Client: The target is a MafI family immunity protein from Actinomycetes: MGEEVDFRQAQADILALLNESPITSGDVRADVRELVQVGELGLAFDTLCSWIFEDSLAISRHFYERLKVLGDELEEKAAVNRLDELIVE

The starting nanobody, numbered sequentially along the chain, is: QVQLVESGGGLVQPGGSLRLSCAASGFTLRFYQLYWVRQAPGKGPEWLSHMSRYKGITKYTDSVKGRFTISRDNAKNTLYLQMNSLKPDDTAVYYCVAGRFFSPRFDYWGQGTQVTVSS

Consultant: None of these binders has been made or tested, so all structures and binding effects are predictions.

Client: Take p.Arg30Tyr, p.Tyr32Gly and p.Phe101Leu. In the binder, Arg30 forms salt bridges with target Asp31 and Glu34, Tyr32 rests on target Leu43, and Phe101 covers target Ser50, Phe53 and Glu54 while its backbone hydrogen-bonds to Asp46. Is this mutant a stronger binder?

Consultant: No, it is predicted to be much weaker, with no reliable placement on the target. Losing a positive charge and two aromatic rings probably removes too much, though the blame can't be divided.

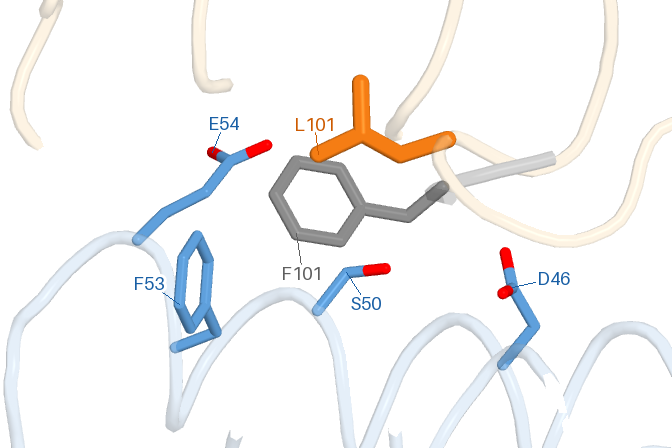
The p.Phe101Leu change near target Asp46, Ser50, Phe53 and Glu54, with the old side chain gray, the new one orange and target residues blue. The close-ups each come from a single predicted structure, whose polar contacts are dashed; only those that persist from model to model count as bonds in the text.

Client: Is binding impaired by p.Phe101Tyr with p.Pro104Ile? That alters the same ring, plus a proline that only grazes target Ala78.

Consultant: No, predicted binding is preserved. Tyr101 covers the same target residues, though without the backbone bond, and Ile104 makes no lasting contact. The site seems to tolerate a similar ring. The starting design remains the current lead.

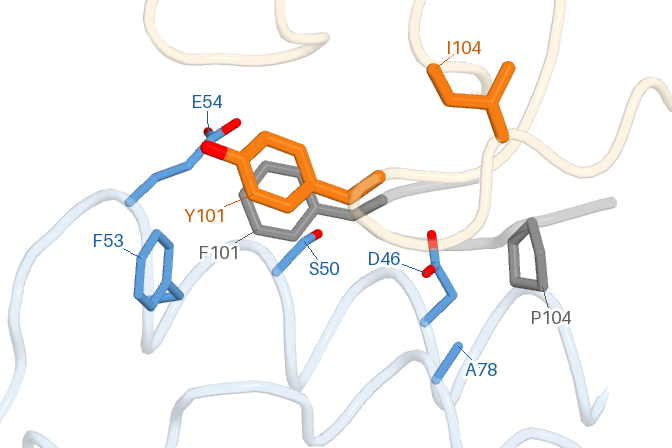
The p.Phe101Tyr and p.Pro104Ile changes near target Ser50, Phe53, Glu54 and Ala78.

Client: Binder Tyr54, in CDR2, lies against target Val28, Asp31, Thr47 and Trp51, hydrogen-bonding to Asp31. Might p.Tyr54Phe be expected to bind more poorly?

Consultant: Yes, far poorer binding is expected, and no dependable complex emerges. Only the hydroxyl is removed, which suggests that its hydrogen bond helps seat the loop.

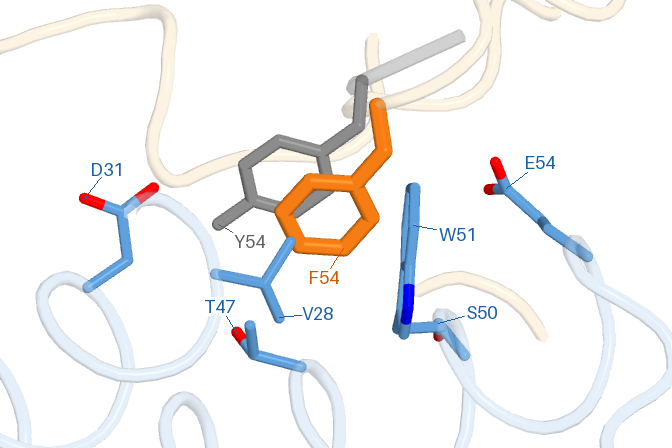
The p.Tyr54Phe change near target Val28, Asp31, Thr47 and Trp51.

Client: Binder Phe106, in CDR3, has no stable contact with the target. Does p.Phe106Ser give better affinity than the current lead has?

Consultant: Yes, better predicted affinity, so this becomes the current lead. Ser106 makes no stable contact either, although binder Ser52 gains a hydrogen bond to target Glu54. The effect is presumably indirect, perhaps through loop shape.

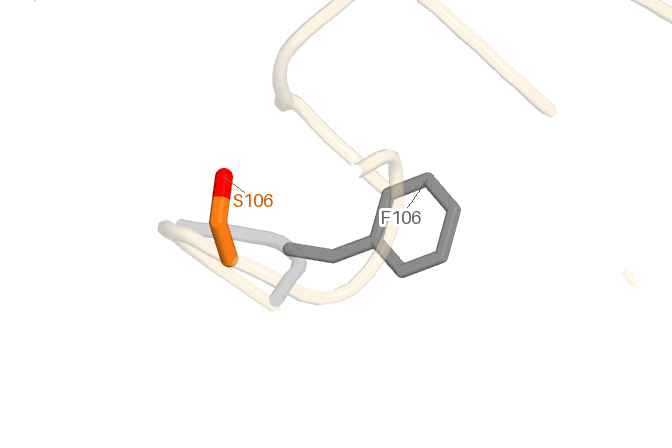
The p.Phe106Ser change, with no target residue close enough to draw.

Client: Assess whether p.Phe31Gly, p.Tyr54Trp and p.Ser103Thr damage binding. Binder Phe31 leans on target Asp31 and Leu35, Tyr54 still bonds to target Asp31, and Ser103 brushes target Ala78.

Consultant: They do; predicted binding suffers badly, and the binder's position becomes uncertain. Glycine strips away a packing surface and tryptophan replaces the phenol with a bulkier ring, so either could be responsible.

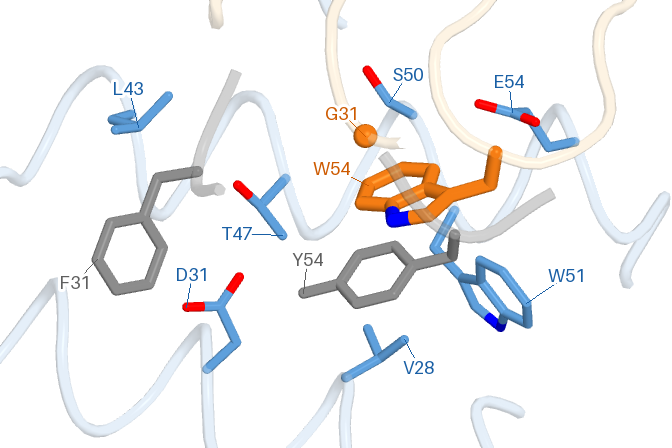
The p.Tyr54Trp and p.Phe31Gly changes near target Val28, Asp31, Leu43 and Trp51.

Client: What verdict would you give p.Ser52Lys, p.Arg100Tyr and p.Pro104Arg? Binder Ser52 bonds to target Glu54, and Pro104 has no steady partner. Arg100 lies on target Leu43 and Asp46, bonds to the Gly42 backbone and pairs with Glu76.

Consultant: Favourable; predicted binding goes up, and all three enter the current lead. Lys52 forms a salt bridge with target Glu54. Tyr100 lies across target Gly42, Leu43, Asp46 and Glu76, hydrogen-bonding to the Leu43 backbone, while Arg104 stays free. The backbones of binder Phe101 and Phe102 gain bonds to target Asp46, though binder Lys55 loses some packing. Charge pairing and a better-seated CDR3 may both help, but no single change can take the credit.

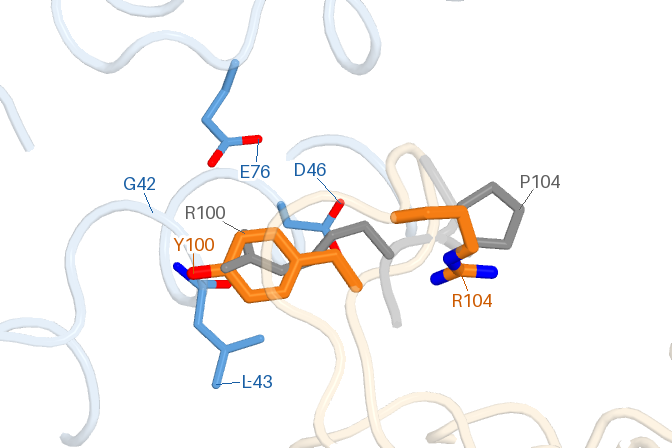
The p.Arg100Tyr and p.Pro104Arg changes near target Gly42, Leu43, Asp46 and Glu76.

Client: Now p.Lys52Ser with p.Tyr54Arg, replacing that new salt bridge and the ring against target Asp31 and Trp51. Is this mutant a stronger binder?

Consultant: No, it is modelled as weaker. Ser52 hydrogen-bonds to target Glu54, and Arg54 shifts to pair with target Asp55. Binder Arg53 leaves target Asp46 and Thr47 for Asp31. The new charge pairs apparently don't repay what is lost.

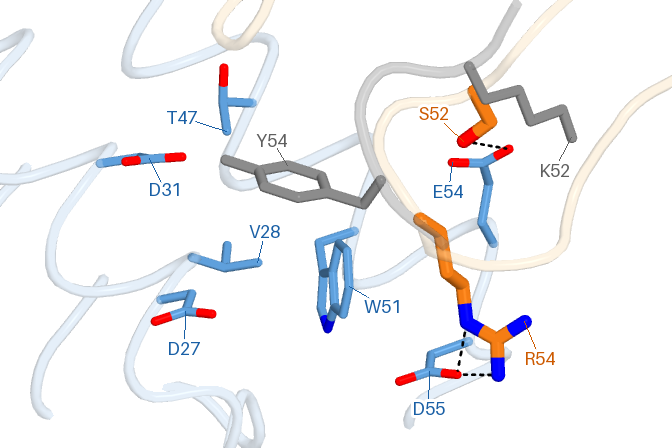
The p.Tyr54Arg and p.Lys52Ser changes near target Asp31, Trp51, Glu54 and Asp55.

Client: Is binding impaired by p.Tyr32Ser, p.Lys55Arg and p.Phe102Leu? Binder Tyr32 touches target Leu43, and Lys55 meets target Trp51 and Asp55. Phe102 nestles among target Cys49, Ser50, Phe53, Ala78, Ala79 and Arg82.

Consultant: Yes, severely impaired in the prediction, which settles on no clear arrangement. Arginine keeps the charge, so I suspect the two lost rings, though neither is isolated.

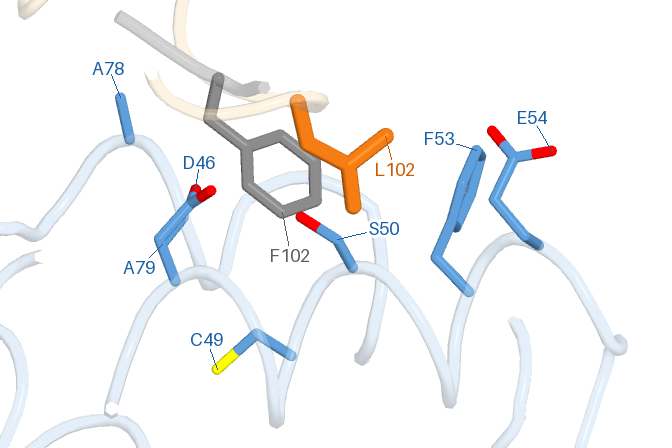
The p.Phe102Leu change near target Cys49, Ser50, Phe53, Ala78 and Ala79.

Client: Binder Arg104 has no steady target partner. Might p.Arg104Asp be expected to bind more poorly?

Consultant: Yes, poorer binding is expected. Asp104 has no partner either, so contacts don't explain it. A negative charge may be repelled at a distance by this acidic target surface.

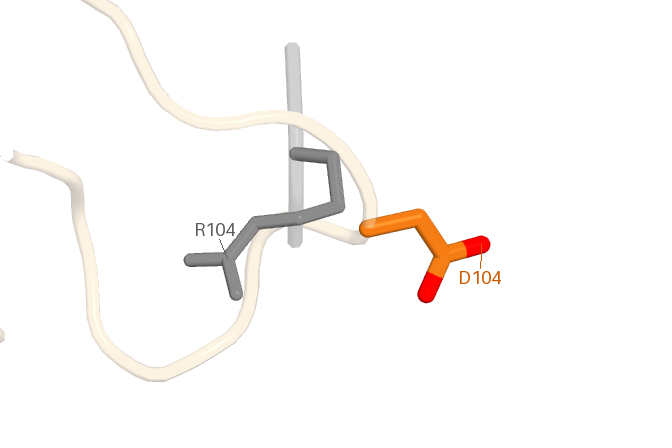
The p.Arg104Asp change, with the old binder laid onto the new pose and no target residue close enough to draw.

Client: Binder Arg53 pairs with target Asp46 and bonds to Thr47. Arg105 engages target Glu75 through a salt bridge and a bond to its backbone. Does p.Arg53His with p.Arg105Lys give better affinity than the current lead has?

Consultant: Yes, computed affinity is better, and both are carried forward. His53 hydrogen-bonds to target Asp31 and Trp51 and rests on the latter, while Lys105 keeps only the backbone bond. Binder Tyr54 moves to lie along target Trp51, Glu54 and Asp55, bonding to Asp55. A snugger fit around the tryptophan may outweigh the lost salt bridges, although the two changes aren't separated.

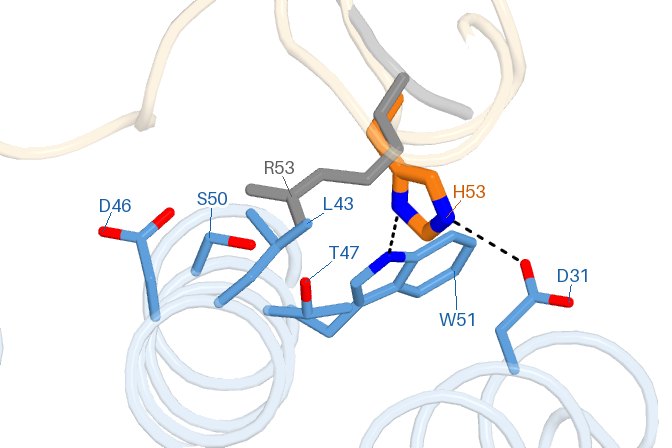
The p.Arg53His change near target Asp31, Asp46, Thr47 and Trp51.

Client: Assess whether p.Phe102Tyr damages binding. The old ring sits in the pocket between target Cys49, Phe53, Ala78 and Arg82.

Consultant: It does; modelled binding suffers greatly. Tyr102 keeps the backbone bond to target Asp46 but loses touch with Phe53 and Arg82. This largely nonpolar pocket probably accommodates a hydroxyl poorly.

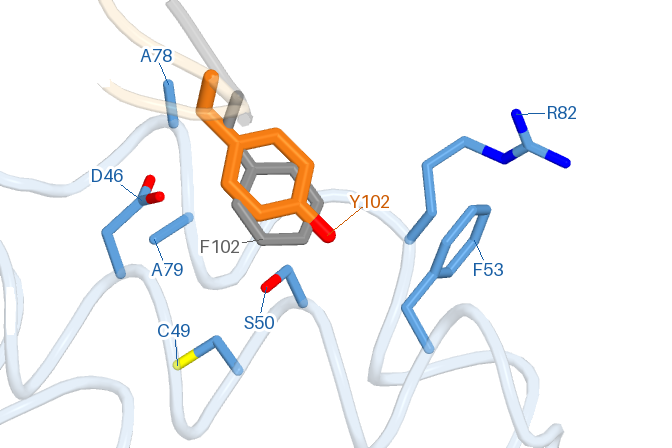
The p.Phe102Tyr change near target Cys49, Phe53, Ala78 and Arg82.

Client: What verdict would you give p.Tyr54Ile, with that tyrosine now along target Trp51, Glu54 and Asp55?

Consultant: Unfavourable; predicted binding goes down sharply. Ile54 touches only target Asp31, and binder His53 stops packing against target Trp51. Binder Lys52 and Lys59 find new contacts, but a short, branched side chain apparently can't replace a flat ring with a polar tip.

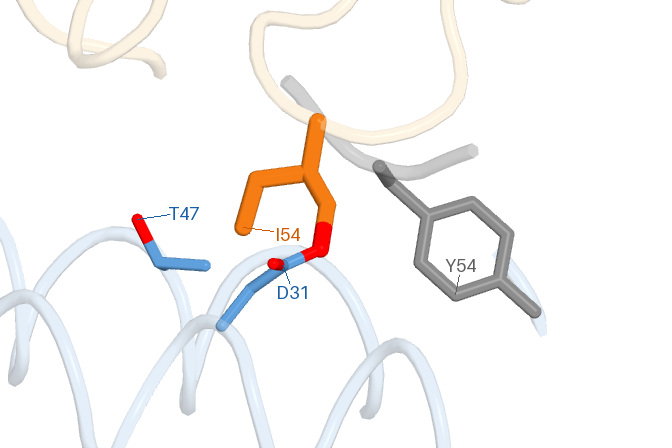
The p.Tyr54Ile change near target Asp31 and Thr47, with the old binder laid onto the new pose.

Client: And p.Tyr54Arg alone, replacing the same ring and its bond to target Asp55? Is that a stronger binder?

Consultant: No, a far weaker one by prediction. Arg54 still touches target Trp51 but turns to form salt bridges with Asp27 and Asp31. Shape seems to matter more here than opposite charge.

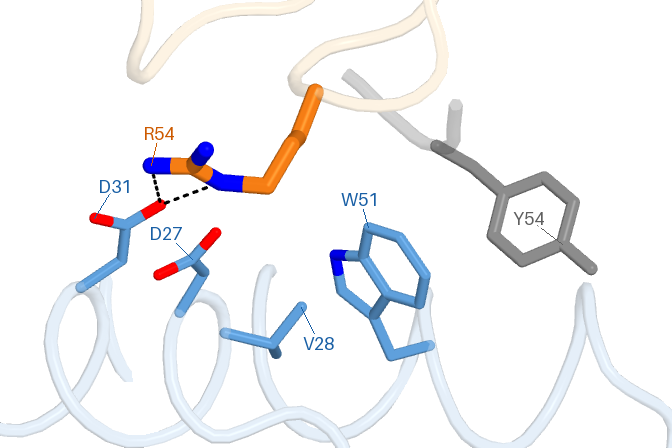
The p.Tyr54Arg change near target Asp27, Asp31 and Trp51, with the old binder laid onto the new pose.

Client: Is binding impaired by p.Phe101Lys with p.Phe102Val? Both binder rings touch target Ser50 and Phe53, and both backbones bond to Asp46.

Consultant: Yes, heavily impaired in the model, with no trustworthy binding position. A flexible charged chain and a small branched one probably can't fill the space these rings occupy.

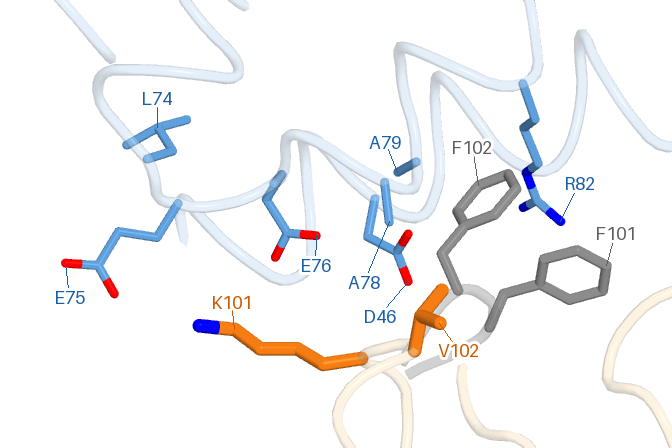
The p.Phe102Val and p.Phe101Lys changes near target Asp46, Glu76, Ala78 and Arg82.

Client: Might p.Tyr54His with p.Phe101Trp be expected to bind more poorly? These replace the rings against target Trp51 and Phe53, respectively.

Consultant: Yes, much poorer binding is expected. His54 bonds to target Asp31 in place of Asp55, and binder His53 loses its own Asp31 bond. Trp101 no longer touches target Phe53, and binder Phe102 parts from target Arg82. Aromatic character alone appears insufficient, though either change could dominate.

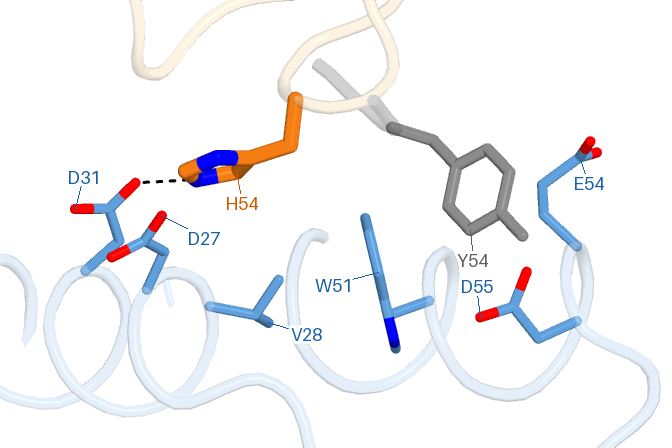
The p.Tyr54His change near target Val28, Asp31, Trp51 and Asp55.

Client: Do p.Arg30His, p.His53Met and p.Phe102Met give better affinity than the current lead has? Binder Arg30 pairs with target Asp31 and Glu34, His53 bonds to target Asp31 and Trp51, and Phe102 fills its pocket.

Consultant: No, far poorer predicted affinity, without a convincing complex. Histidine is mostly uncharged, and methionine offers neither strong hydrogen bonds nor a ring, so several anchors probably weaken together.

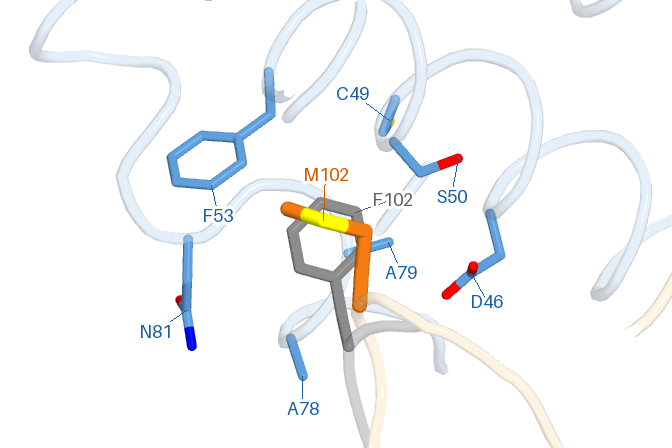
The p.Phe102Met change near target Cys49, Phe53, Ala78 and Ala79.

Client: Assess whether p.Tyr32Leu with p.Tyr54Met damages binding. The first tyrosine rests on target Leu43, the second along target Trp51, Glu54 and Asp55.

Consultant: It does; computed binding suffers greatly. Leu32 still reaches target Leu43, but Met54 retains only Trp51. Binder His53 loses its bond to target Asp31 and its packing on Trp51. That points toward position 54, without clearing position 32.

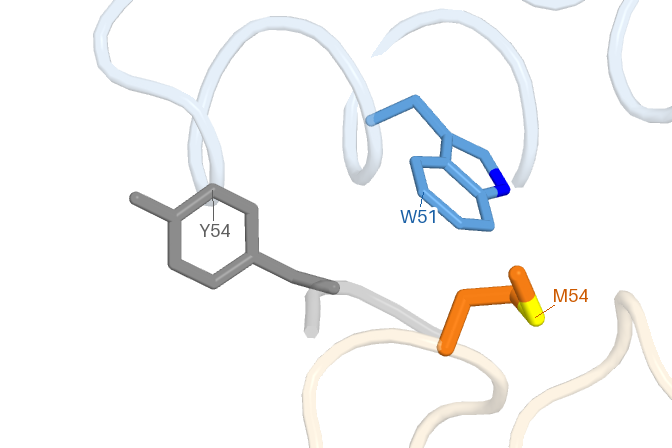
The p.Tyr54Met change near target Trp51, with the old binder laid onto the new pose.

Client: What verdict would you give p.Tyr32Arg with p.Tyr100Phe? Both tyrosines touch target Leu43, and Tyr100 bonds to its backbone.

Consultant: Unfavourable; predicted binding falls steeply. Arg32 keeps target Leu43 and adds a salt bridge to Glu40. Phe100 packs as before but lacks the hydrogen bond, and binder Tyr54 slips off target Glu54 and Asp55. The missing hydroxyl may matter, but so may the new arginine.

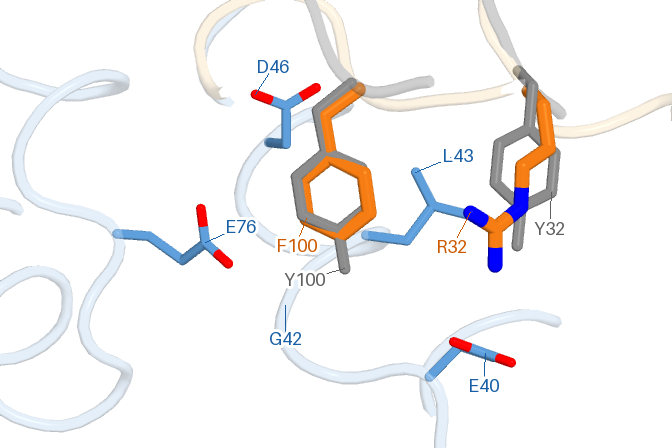
The p.Tyr100Phe and p.Tyr32Arg changes near target Glu40, Gly42, Leu43 and Asp46.

Client: Consider p.Tyr54Trp alone, replacing the ring that spans target Trp51, Glu54 and Asp55. Is this mutant a stronger binder?

Consultant: No, it is predicted to be much weaker. Trp54 touches only target Trp51. Binder Lys55 gains a salt bridge to target Asp55, but binder His53 again loses its Asp31 bond and Trp51 packing. The larger ring seems to unsettle its neighbour.

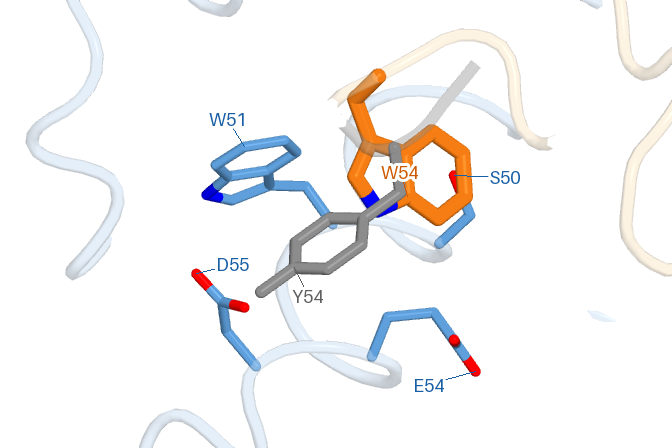
The p.Tyr54Trp change near target Ser50, Trp51, Glu54 and Asp55.

Client: Which design is best overall?

Consultant: The current lead, carrying p.Ser52Lys, p.Arg53His, p.Arg100Tyr, p.Pro104Arg, p.Arg105Lys and p.Phe106Ser. It has a confidently modelled interface and is predicted to bind far better than the starting design: QVQLVESGGGLVQPGGSLRLSCAASGFTLRFYQLYWVRQAPGKGPEWLSHMKHYKGITKYTDSVKGRFTISRDNAKNTLYLQMNSLKPDDTAVYYCVAGYFFSRKSDYWGQGTQVTVSS

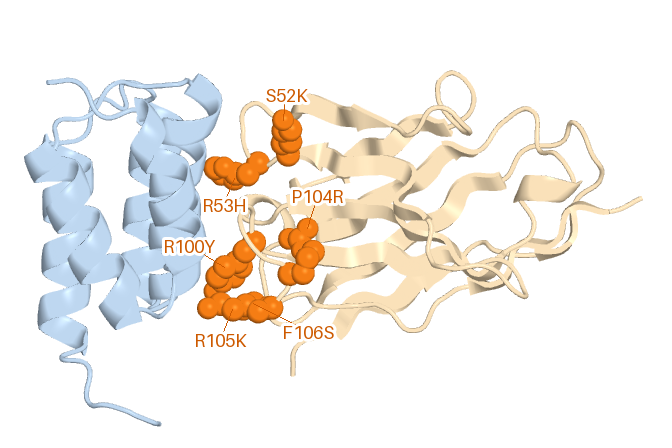
The whole final complex, with the target pale blue, the binder pale orange and side chains that differ from the start as orange spheres.

Client: So what does this target want from a binder?

Consultant: The predictions favour precisely fitting aromatic rings on a helical surface, bordered by positive charges. The clearest preferences are binder Tyr54, lying on target Trp51 and bonding to Asp55, and binder Phe102, in the pocket by target Cys49, Phe53 and Ala78. Binder position 101 suits phenylalanine or tyrosine.

Evidence from combined changes also favours binder Tyr100 and Tyr32 on target Leu43, Phe31 on target Leu35, and His53 beside target Trp51. Binder Arg30 and Lys52 supply positive charges for target Asp31, Glu34 and Glu54. Away from direct contact, serine is preferred to phenylalanine at binder position 106.

The predictions argue against replacing binder Tyr54, adding a hydroxyl at 102, placing an acid at 104, or trading well-seated rings for extra salt bridges.